# Nanobody edits against a phage head-tail adaptor

The starting design was a 120-residue nanobody (VHH) modelled against a phage head-tail adaptor, with all three CDR loops on the target. The target sequence may represent only one domain of the protein.

Target: MPFYKQGITDIPTYNDGKFRLFEICQTKTTNVIDYLKDTGKDIWFEELSISDRLKFEAEDRKKKITYKIRIPQIKEITSLNVVKIGNIYHKVYNTYHFTNKNGYKQTDLTLELYPRARLEEEINDKN

Starting nanobody: QVQLVESGGGLVQAGGSLRLSCAASGSISDFFYMGWYRQAPGKQREVVATSIGLKNTNYADSVKGRFTISRDNDKNTVDLQMNNLKPEDTADYYCRALSALLGEGELDYWGQGTQVTVSS

Predicted complex (target, then binder):
């Protein structure tokens, strides 16, 4: 076992799943249409517990919170981003950027269902 | 199109156990939510157990410690292990699954139900 500094022994792991990161973009035409642009980035995450209140709201269909996840800190992720997990697209509803007790920078994302996505290729009619 | 098919219902004596299973068939393979609901005669449908995302589960207070929800995302199945059954658990049990398809919006599926009868 190689020698490690004491500050390294509690390295966060992000192995529950991964997402593909998209940006919400708008057409410049008179009929403004939102579409998703693939950033090409895959990010691994740890899934977090959702509070009992949020679980109730999701079950009652008033708010479509799907995941709460933790990733290495990426401050560029905002509510203008969408993440694809499996075949489902989720809009970033909330971000929380922090440094944990062991000094590792992390970001928590609260995700909500985003079922009306249109991909960039659908807008540009590139075929 | 997706169909949810429940199985495992039946008649059981109080104190017994049953395992309900729900399999999703069709072209949609990803569900962010799967759960079990029940409805006794003359009562409103109520949530029994739910699975959201990968690791988040919730249980009605009346079934905590007796029922366990488990989910297999590779097979698109959700099971409900029911132990120490009581007559008040008698109900029709329904599977529910939520997904989305790009451009089609939210997709909310219900099974047709399976009857559980717990005799004293």
């Amino acid at each position: 076992m190689p020698f490690y500094k004491q500050g390294i022994t509690d390295i966060p792991t992000y192995n529950d799943g991964k997402f593909r990161l998209f940006e919400i973009c708008q057409t410049k035409t008179t009929n403004v249409i939102d579409y998703l642009k693939d950033t090409g980035k895959d990010i691994w995450f740890e899934e977090l517990s959702i509070s009992d209140r949020l679980k109730f709201e999701a079950e009652d269909r008033k708010k479509k919170i799907t995941y709460k996840i933790r990733i290495p800190q990426i401050k560029e992720i905002t509510s203008l981003n969408v993440v694809k997990i499996g075949n489902i697209y989720h809009k970033v509803y909330n971000t929380y950027h922090f440094t944990n007790k062991n000094g590792y920078k992390q970001t928590d994302l609260t995700l909500e269902l985003y079922p009306r996505a249109r991909l960039e290729e659908e807008i540009n009619d590139k075929n | 199109q997706v169909q949810l098919v429940e199985s495992g219902g039946g008649l059981v004596q109080a104190g017994g156990s049953l395992r309900l299973s729900c399999a999703a068939s069709g072209s949609i393979s990803d569900f962010f939510y799967m759960g079990w609901y029940r409805q006794a005669p003359g009562k409103q449908r109520e949530v029994v157990a739910t699975s959201i995302g990968l690791k988040n589960t919730n249980y009605a207070d009346s079934v905590k410690g007796r029922f366990t929800i488990s989910r297999d995302n590779d097979k698109n199945t959700v099971d409900l292990q029911m132990n120490n059954l009581k007559p008040e658990d008698t109900a029709d049990y329904y599977c529910r699954a939520l997904s989305a398809l790009l451009g089609e919006g939210e997709l909310d599926y219900w099974g047709q139900g399976t009857q559980v009868t717990v005799s004293s």

Residues are numbered sequentially along each chain, without an antibody numbering scheme. All structures and changes in binding came from computation, not experiment.

In CDR1, D30 hydrogen-bonded to target N87, F32 lay against target T66, I88 and L113, and Y33 met target E59. CDR2 ran along target residues 47 to 50, making several backbone hydrogen bonds, while the nanobody's K55 formed a salt bridge with target D16. In CDR3, L102 rested on target Y89, A117 and L119, G103 bonded backbone to backbone with target P115, and E106 paired with target K64.

Each variant carried one edit to the nanobody and was compared with the incumbent, the best design up to that point.

## A100L

A100L, in CDR3, scored far below the starting design. The alanine had rested on target L113, and leucine reached target I88 and P115 as well. These nonpolar partners would normally suit leucine, so the contacts did not explain the drop. One possibility is that the loop sat too close to the target to take a larger side chain comfortably.

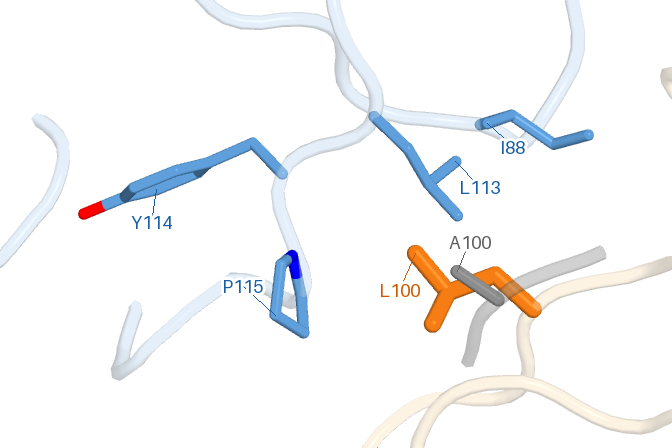
A100L near target I88, L113, Y114 and P115, with the old side chain gray, the new one orange and target residues blue. Here and below, any dashes link polar atoms that lie close in one sampled model; the discussion ignores those that don't recur across predictions.

## F31M

The CDR1 edit F31M was predicted to be very harmful. Phenylalanine had only grazed target I88, and methionine found no lasting partner. Next door, the nanobody's D30 lost its hydrogen bond to the backbone of target N87. The ring may have mattered more for shaping CDR1 than for touching the target.

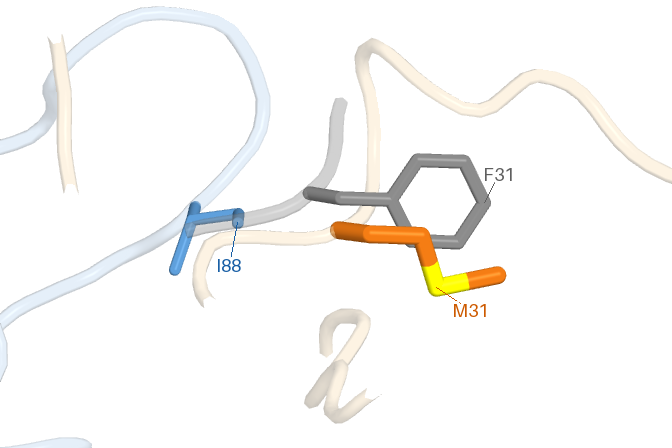
F31M beside target I88.

## N58L

N58L, in CDR2, outperformed the starting design in silico. Asparagine had lain against target K55 without a hydrogen bond. Leucine kept that contact and added target F56, probably because a nonpolar side chain better suited the ring and the lysine's hydrocarbon stem on this helix.

Target E59 also gained partners: the nanobody's framework residues Y37 and V47 settled against it, and R96 in CDR3 hydrogen-bonded to its backbone. This variant became the incumbent.

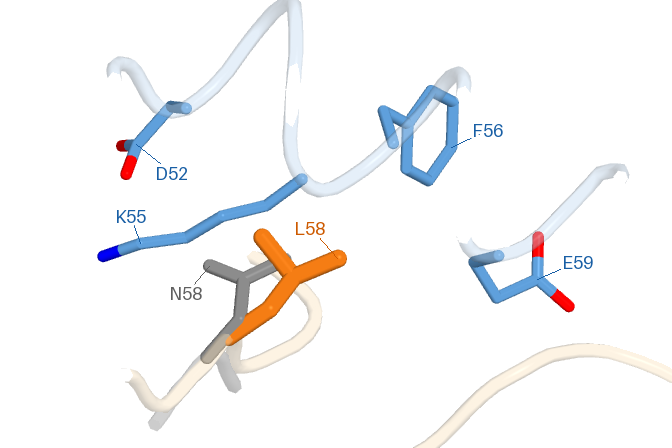
N58L with target D52, K55, F56 and E59.

## Y33W

Y33W, in CDR1, was predicted to be harmless, scoring about level with the incumbent. Tyrosine had touched target E59, and tryptophan covered target A58 too. However, the nanobody's D30 lost a hydrogen bond and packing with target N87, and its R96 lost the bond to the E59 backbone. Gains and losses may have cancelled, and the edit was not kept.

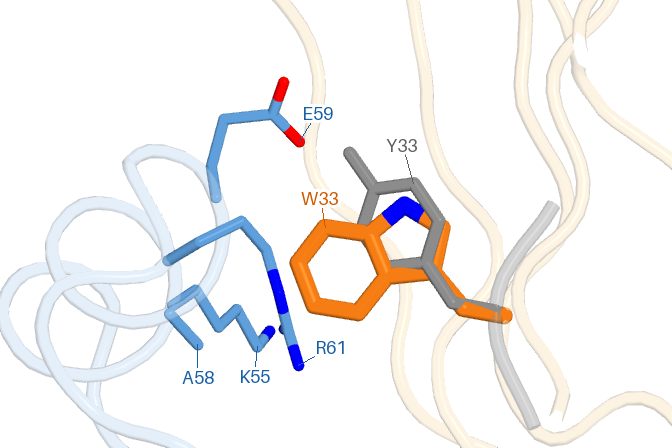
Y33W with target K55, A58, E59 and R61.

## L101F

L101F, in CDR3, was far inferior by the score. Leucine had made only glancing contact with target P115. The variant gave no reliable binding pose, so the phenylalanine's contacts could not be read and the cause remained uncertain. A disturbed loop conformation is one possibility.

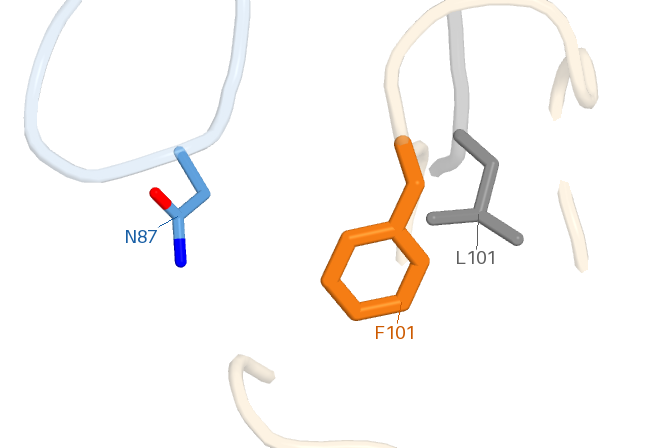
L101F shown with target N87.

## L54F

The CDR2 edit L54F scored below the incumbent. Leucine had nestled among target D16, F45, E47 and Y67, with its backbone bonded to E47. Phenylalanine preserved most of this but exchanged D16 for target I85.

Farther away, the nanobody's L98 left target R61, and its R96 lost the bond to target E59 and lay near the like-charged R61. The bulkier ring may have shifted the nanobody enough to disturb CDR3.

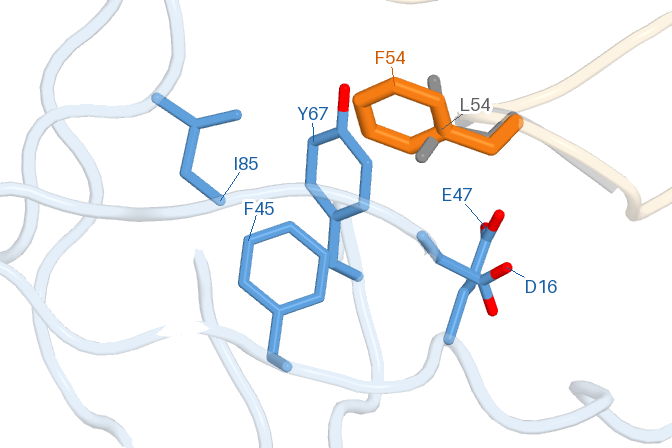
L54F among target D16, F45, E47, Y67 and I85.

## L98F

L98F, in CDR3, underperformed badly in silico. Leucine had lain against target R61, and phenylalanine touched target L113 as well. Meanwhile, the nanobody's E106 lost its own contact with L113, and D30 lost its contact with target I88 and its bond to the N87 backbone. The nanobody's R96 also came near the positive R61. The ring seemed to gain surface by crowding out established interactions.

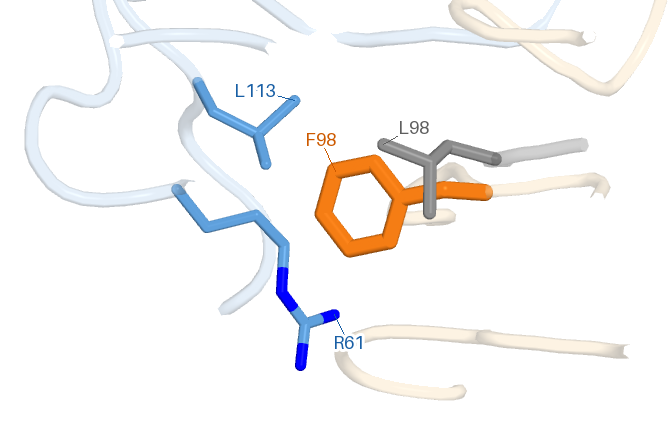
L98F with target R61 and L113.

## L54I

L54I, in CDR2, scored about the same as the incumbent. Isoleucine reproduced leucine's contacts with target D16, F45, E47 and Y67, including the backbone hydrogen bond. The only loss was the packing of the nanobody's D30 against target N87. This patch appeared to accept either aliphatic isomer, and leucine stayed.

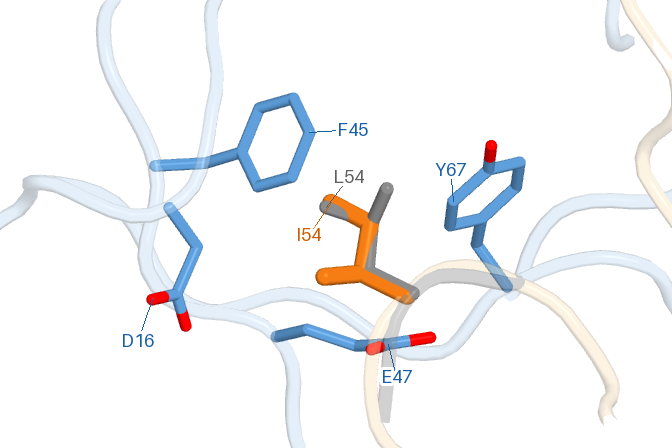
L54I among target D16, F45, E47 and Y67.

## E106Q

The CDR3 edit E106Q was predicted to be harmful. In the incumbent, glutamate formed salt bridges with target R61 and K64 and lay against target L113. Glutamine, similar in length but neutral, kept only the L113 contact, and the nanobody's L98 also came away from R61. The missing negative charge beside two basic residues was the likely cause.

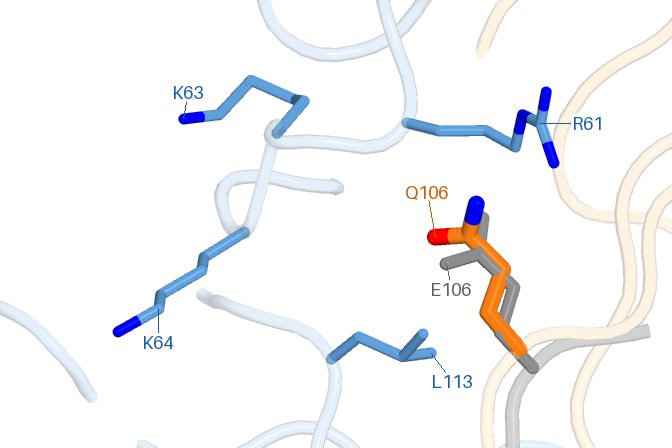
E106Q with target R61, K63, K64 and L113.

## Y33M

Y33M, in CDR1, was superior to the incumbent by the score. Methionine kept tyrosine's contact with target E59 and added target A58. Around it, the nanobody's F32 reached target R61, I52 met target K55, and L58 touched target E59.

Tryptophan had also reached A58 without a predicted benefit, so that contact alone was an unlikely explanation. A slim, flexible side chain may have let its neighbours settle onto the helix while sparing the hydrogen bonds that tryptophan lost. The new incumbent carried N58L and Y33M.

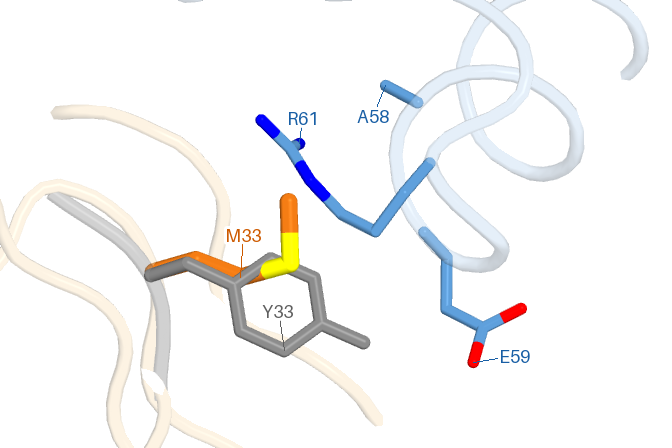
Y33M with target A58, E59 and R61.

## N56H

N56H, in CDR2, scored far below the incumbent. Asparagine had hydrogen-bonded to target E47 and to the backbone of target L48 and I50, while lying against target S49 and K55. Histidine touched E47, L48 and S49 but made none of those bonds.

The nanobody's Y37 and R96 found new polar contacts with target E57, but its D30, F32 and M33 each lost an interaction. Although histidine can donate and accept hydrogen bonds, its ring apparently could not match the amide's geometry.

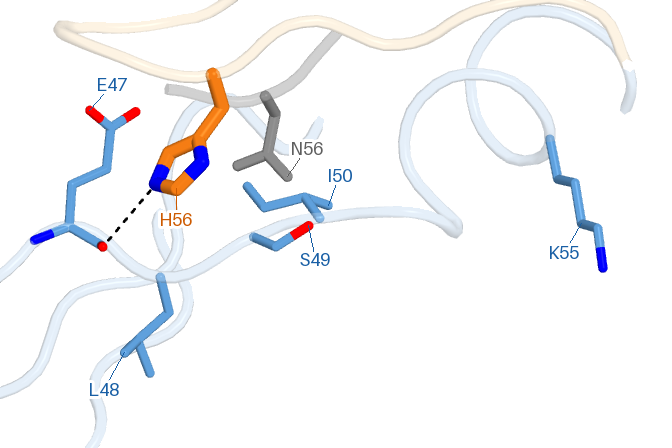
N56H beside target E47, L48, S49, I50 and K55.

## N56F

N56F, at the same CDR2 position, was predicted to be strongly harmful. Phenylalanine lay against target E47, L48 and S49, with no polar group to replace asparagine's hydrogen bonds. The nanobody's M33 also left target A58 and E59, and its F32 left target R61. A new bond from the nanobody's K55 to the E47 backbone did not make up the difference. Nonpolar surface seemed a poor substitute against this stretch of exposed target backbone.

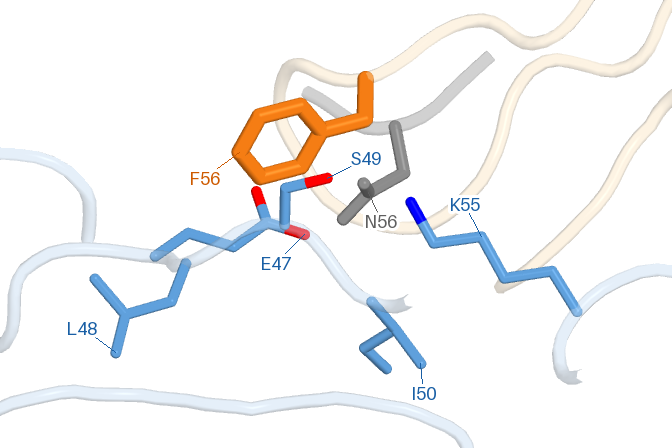
N56F beside target E47, L48, S49, I50 and K55.

## L54I again

L54I, now made on the incumbent carrying M33, was predicted to be harmless. Like leucine, isoleucine touched target D16, F45 and Y67 and kept the backbone bond to target E47. Nothing changed elsewhere, supporting the view that the two isomers were interchangeable here. With no gain, the edit was set aside.

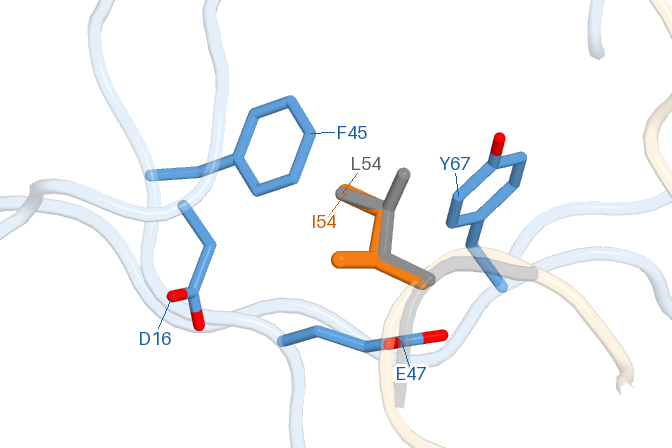
L54I in the M33 design, among target D16, F45, E47 and Y67.

## L58F

The CDR2 edit L58F underperformed the incumbent in silico by a wide margin. Leucine had bridged target K55, F56 and E59, whereas phenylalanine left all three and touched only target D52. The nanobody's D30, F32 and M33 each lost an interaction too. Taken with N58L, this suggested a site that rewarded a nonpolar side chain of moderate size but could not seat an aromatic ring.

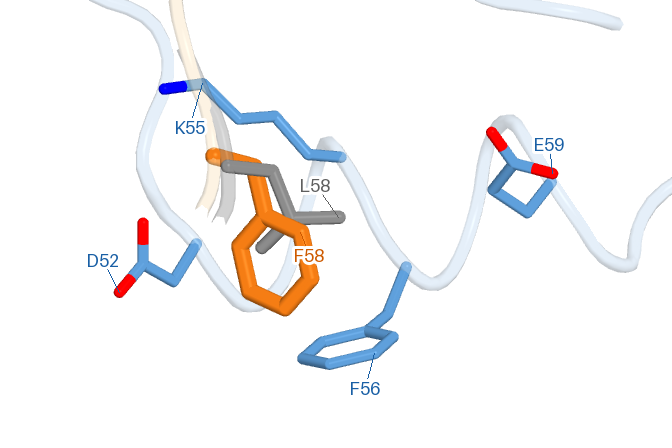
L58F with target D52, K55, F56 and E59.

## N56V

N56V, in CDR2, was far inferior by the score. Valine touched target E47 and S49 but formed none of asparagine's three hydrogen bonds, and the nanobody's F32 and M33 again lost contacts with target R61, A58 and E59. Since valine is small, bulk alone could not account for the results at this position. The loss of the hydrogen bonds, shared by all three replacements, was the likelier cause.

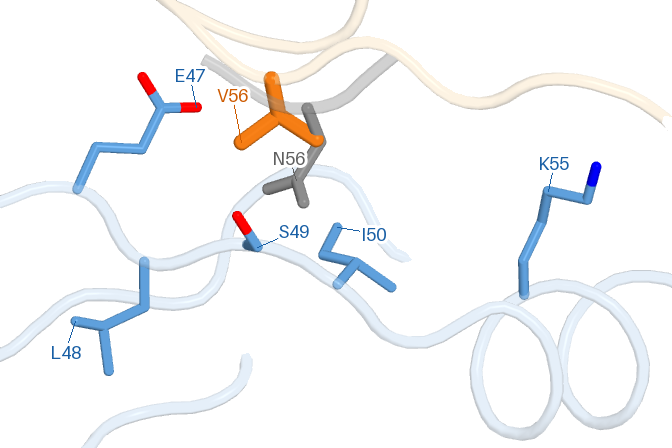
N56V beside target E47, L48, S49, I50 and K55.

## E106D

E106D, in CDR3, scored far below the incumbent. Aspartate kept glutamate's salt bridges to target R61 and K64 but no longer reached target L113. The nanobody's D30 lost a bond to target N87, F32 left target R61, and M33 left target A58. Holding the salt bridges with a shorter side chain may have pulled the interface out of position. Together with E106Q, this pointed to a need for both charge and length.

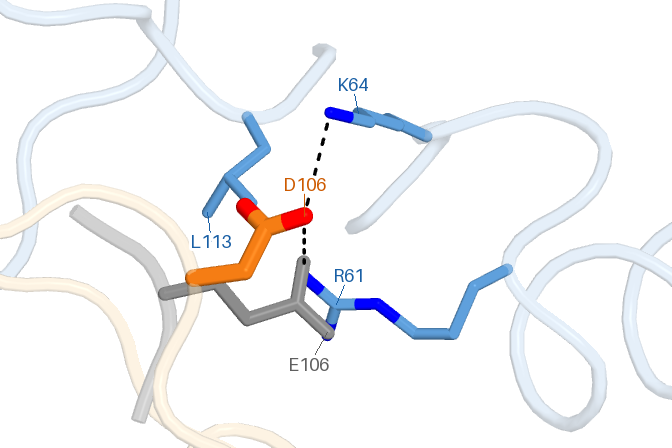
E106D with target R61, K64 and L113.

## The resulting design

The best design carried N58L and Y33M and scored far above the start, with a confidently predicted interface.

Final nanobody: QVQLVESGGGLVQAGGSLRLSCAASGSISDFFMMGWYRQAPGKQREVVATSIGLKNTLYADSVKGRFTISRDNDKNTVDLQMNNLKPEDTADYYCRALSALLGEGELDYWGQGTQVTVSS

Both edits faced the target's helical stretch from K55 to E59. Target E59 ended up surrounded by the nanobody's M33, V47 and L58, with a hydrogen bond from Y37 and a salt bridge from R96. The nanobody's framework K64 also paired with target D52.

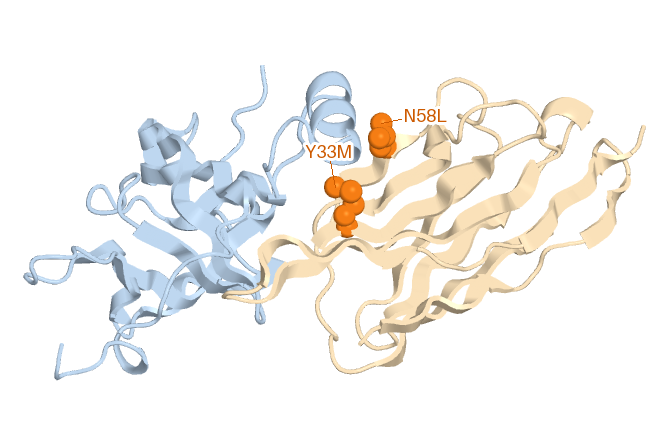
The final complex, with the target pale blue, the nanobody pale orange and the side chains of M33 and L58 as orange spheres.

## What this target wants from a binder

The predictions favored medium-sized, non-aromatic, nonpolar side chains against the target helix: methionine at nanobody position 33 over target A58 and E59, and leucine at 58 across target K55, F56 and E59. At nanobody position 54, leucine or isoleucine suited the patch around target F45 and Y67.

The favored polar contacts were exacting. Nanobody position 56 called for asparagine, bonded to target E47 and the backbone of L48 and I50. Position 106 called for glutamate, charged to pair with target R61 and K64 and long enough to touch L113. The nanobody's D30, F32, K55, L102 and G103 also carried the modelled interface, but were never varied.

The predictions argued against phenylalanine at nanobody positions 54, 56, 58, 98 and 101, leucine in place of A100, and methionine in place of F31. Neither extra contact from a larger side chain nor a residue's slight contact with the target was enough to make an edit safe.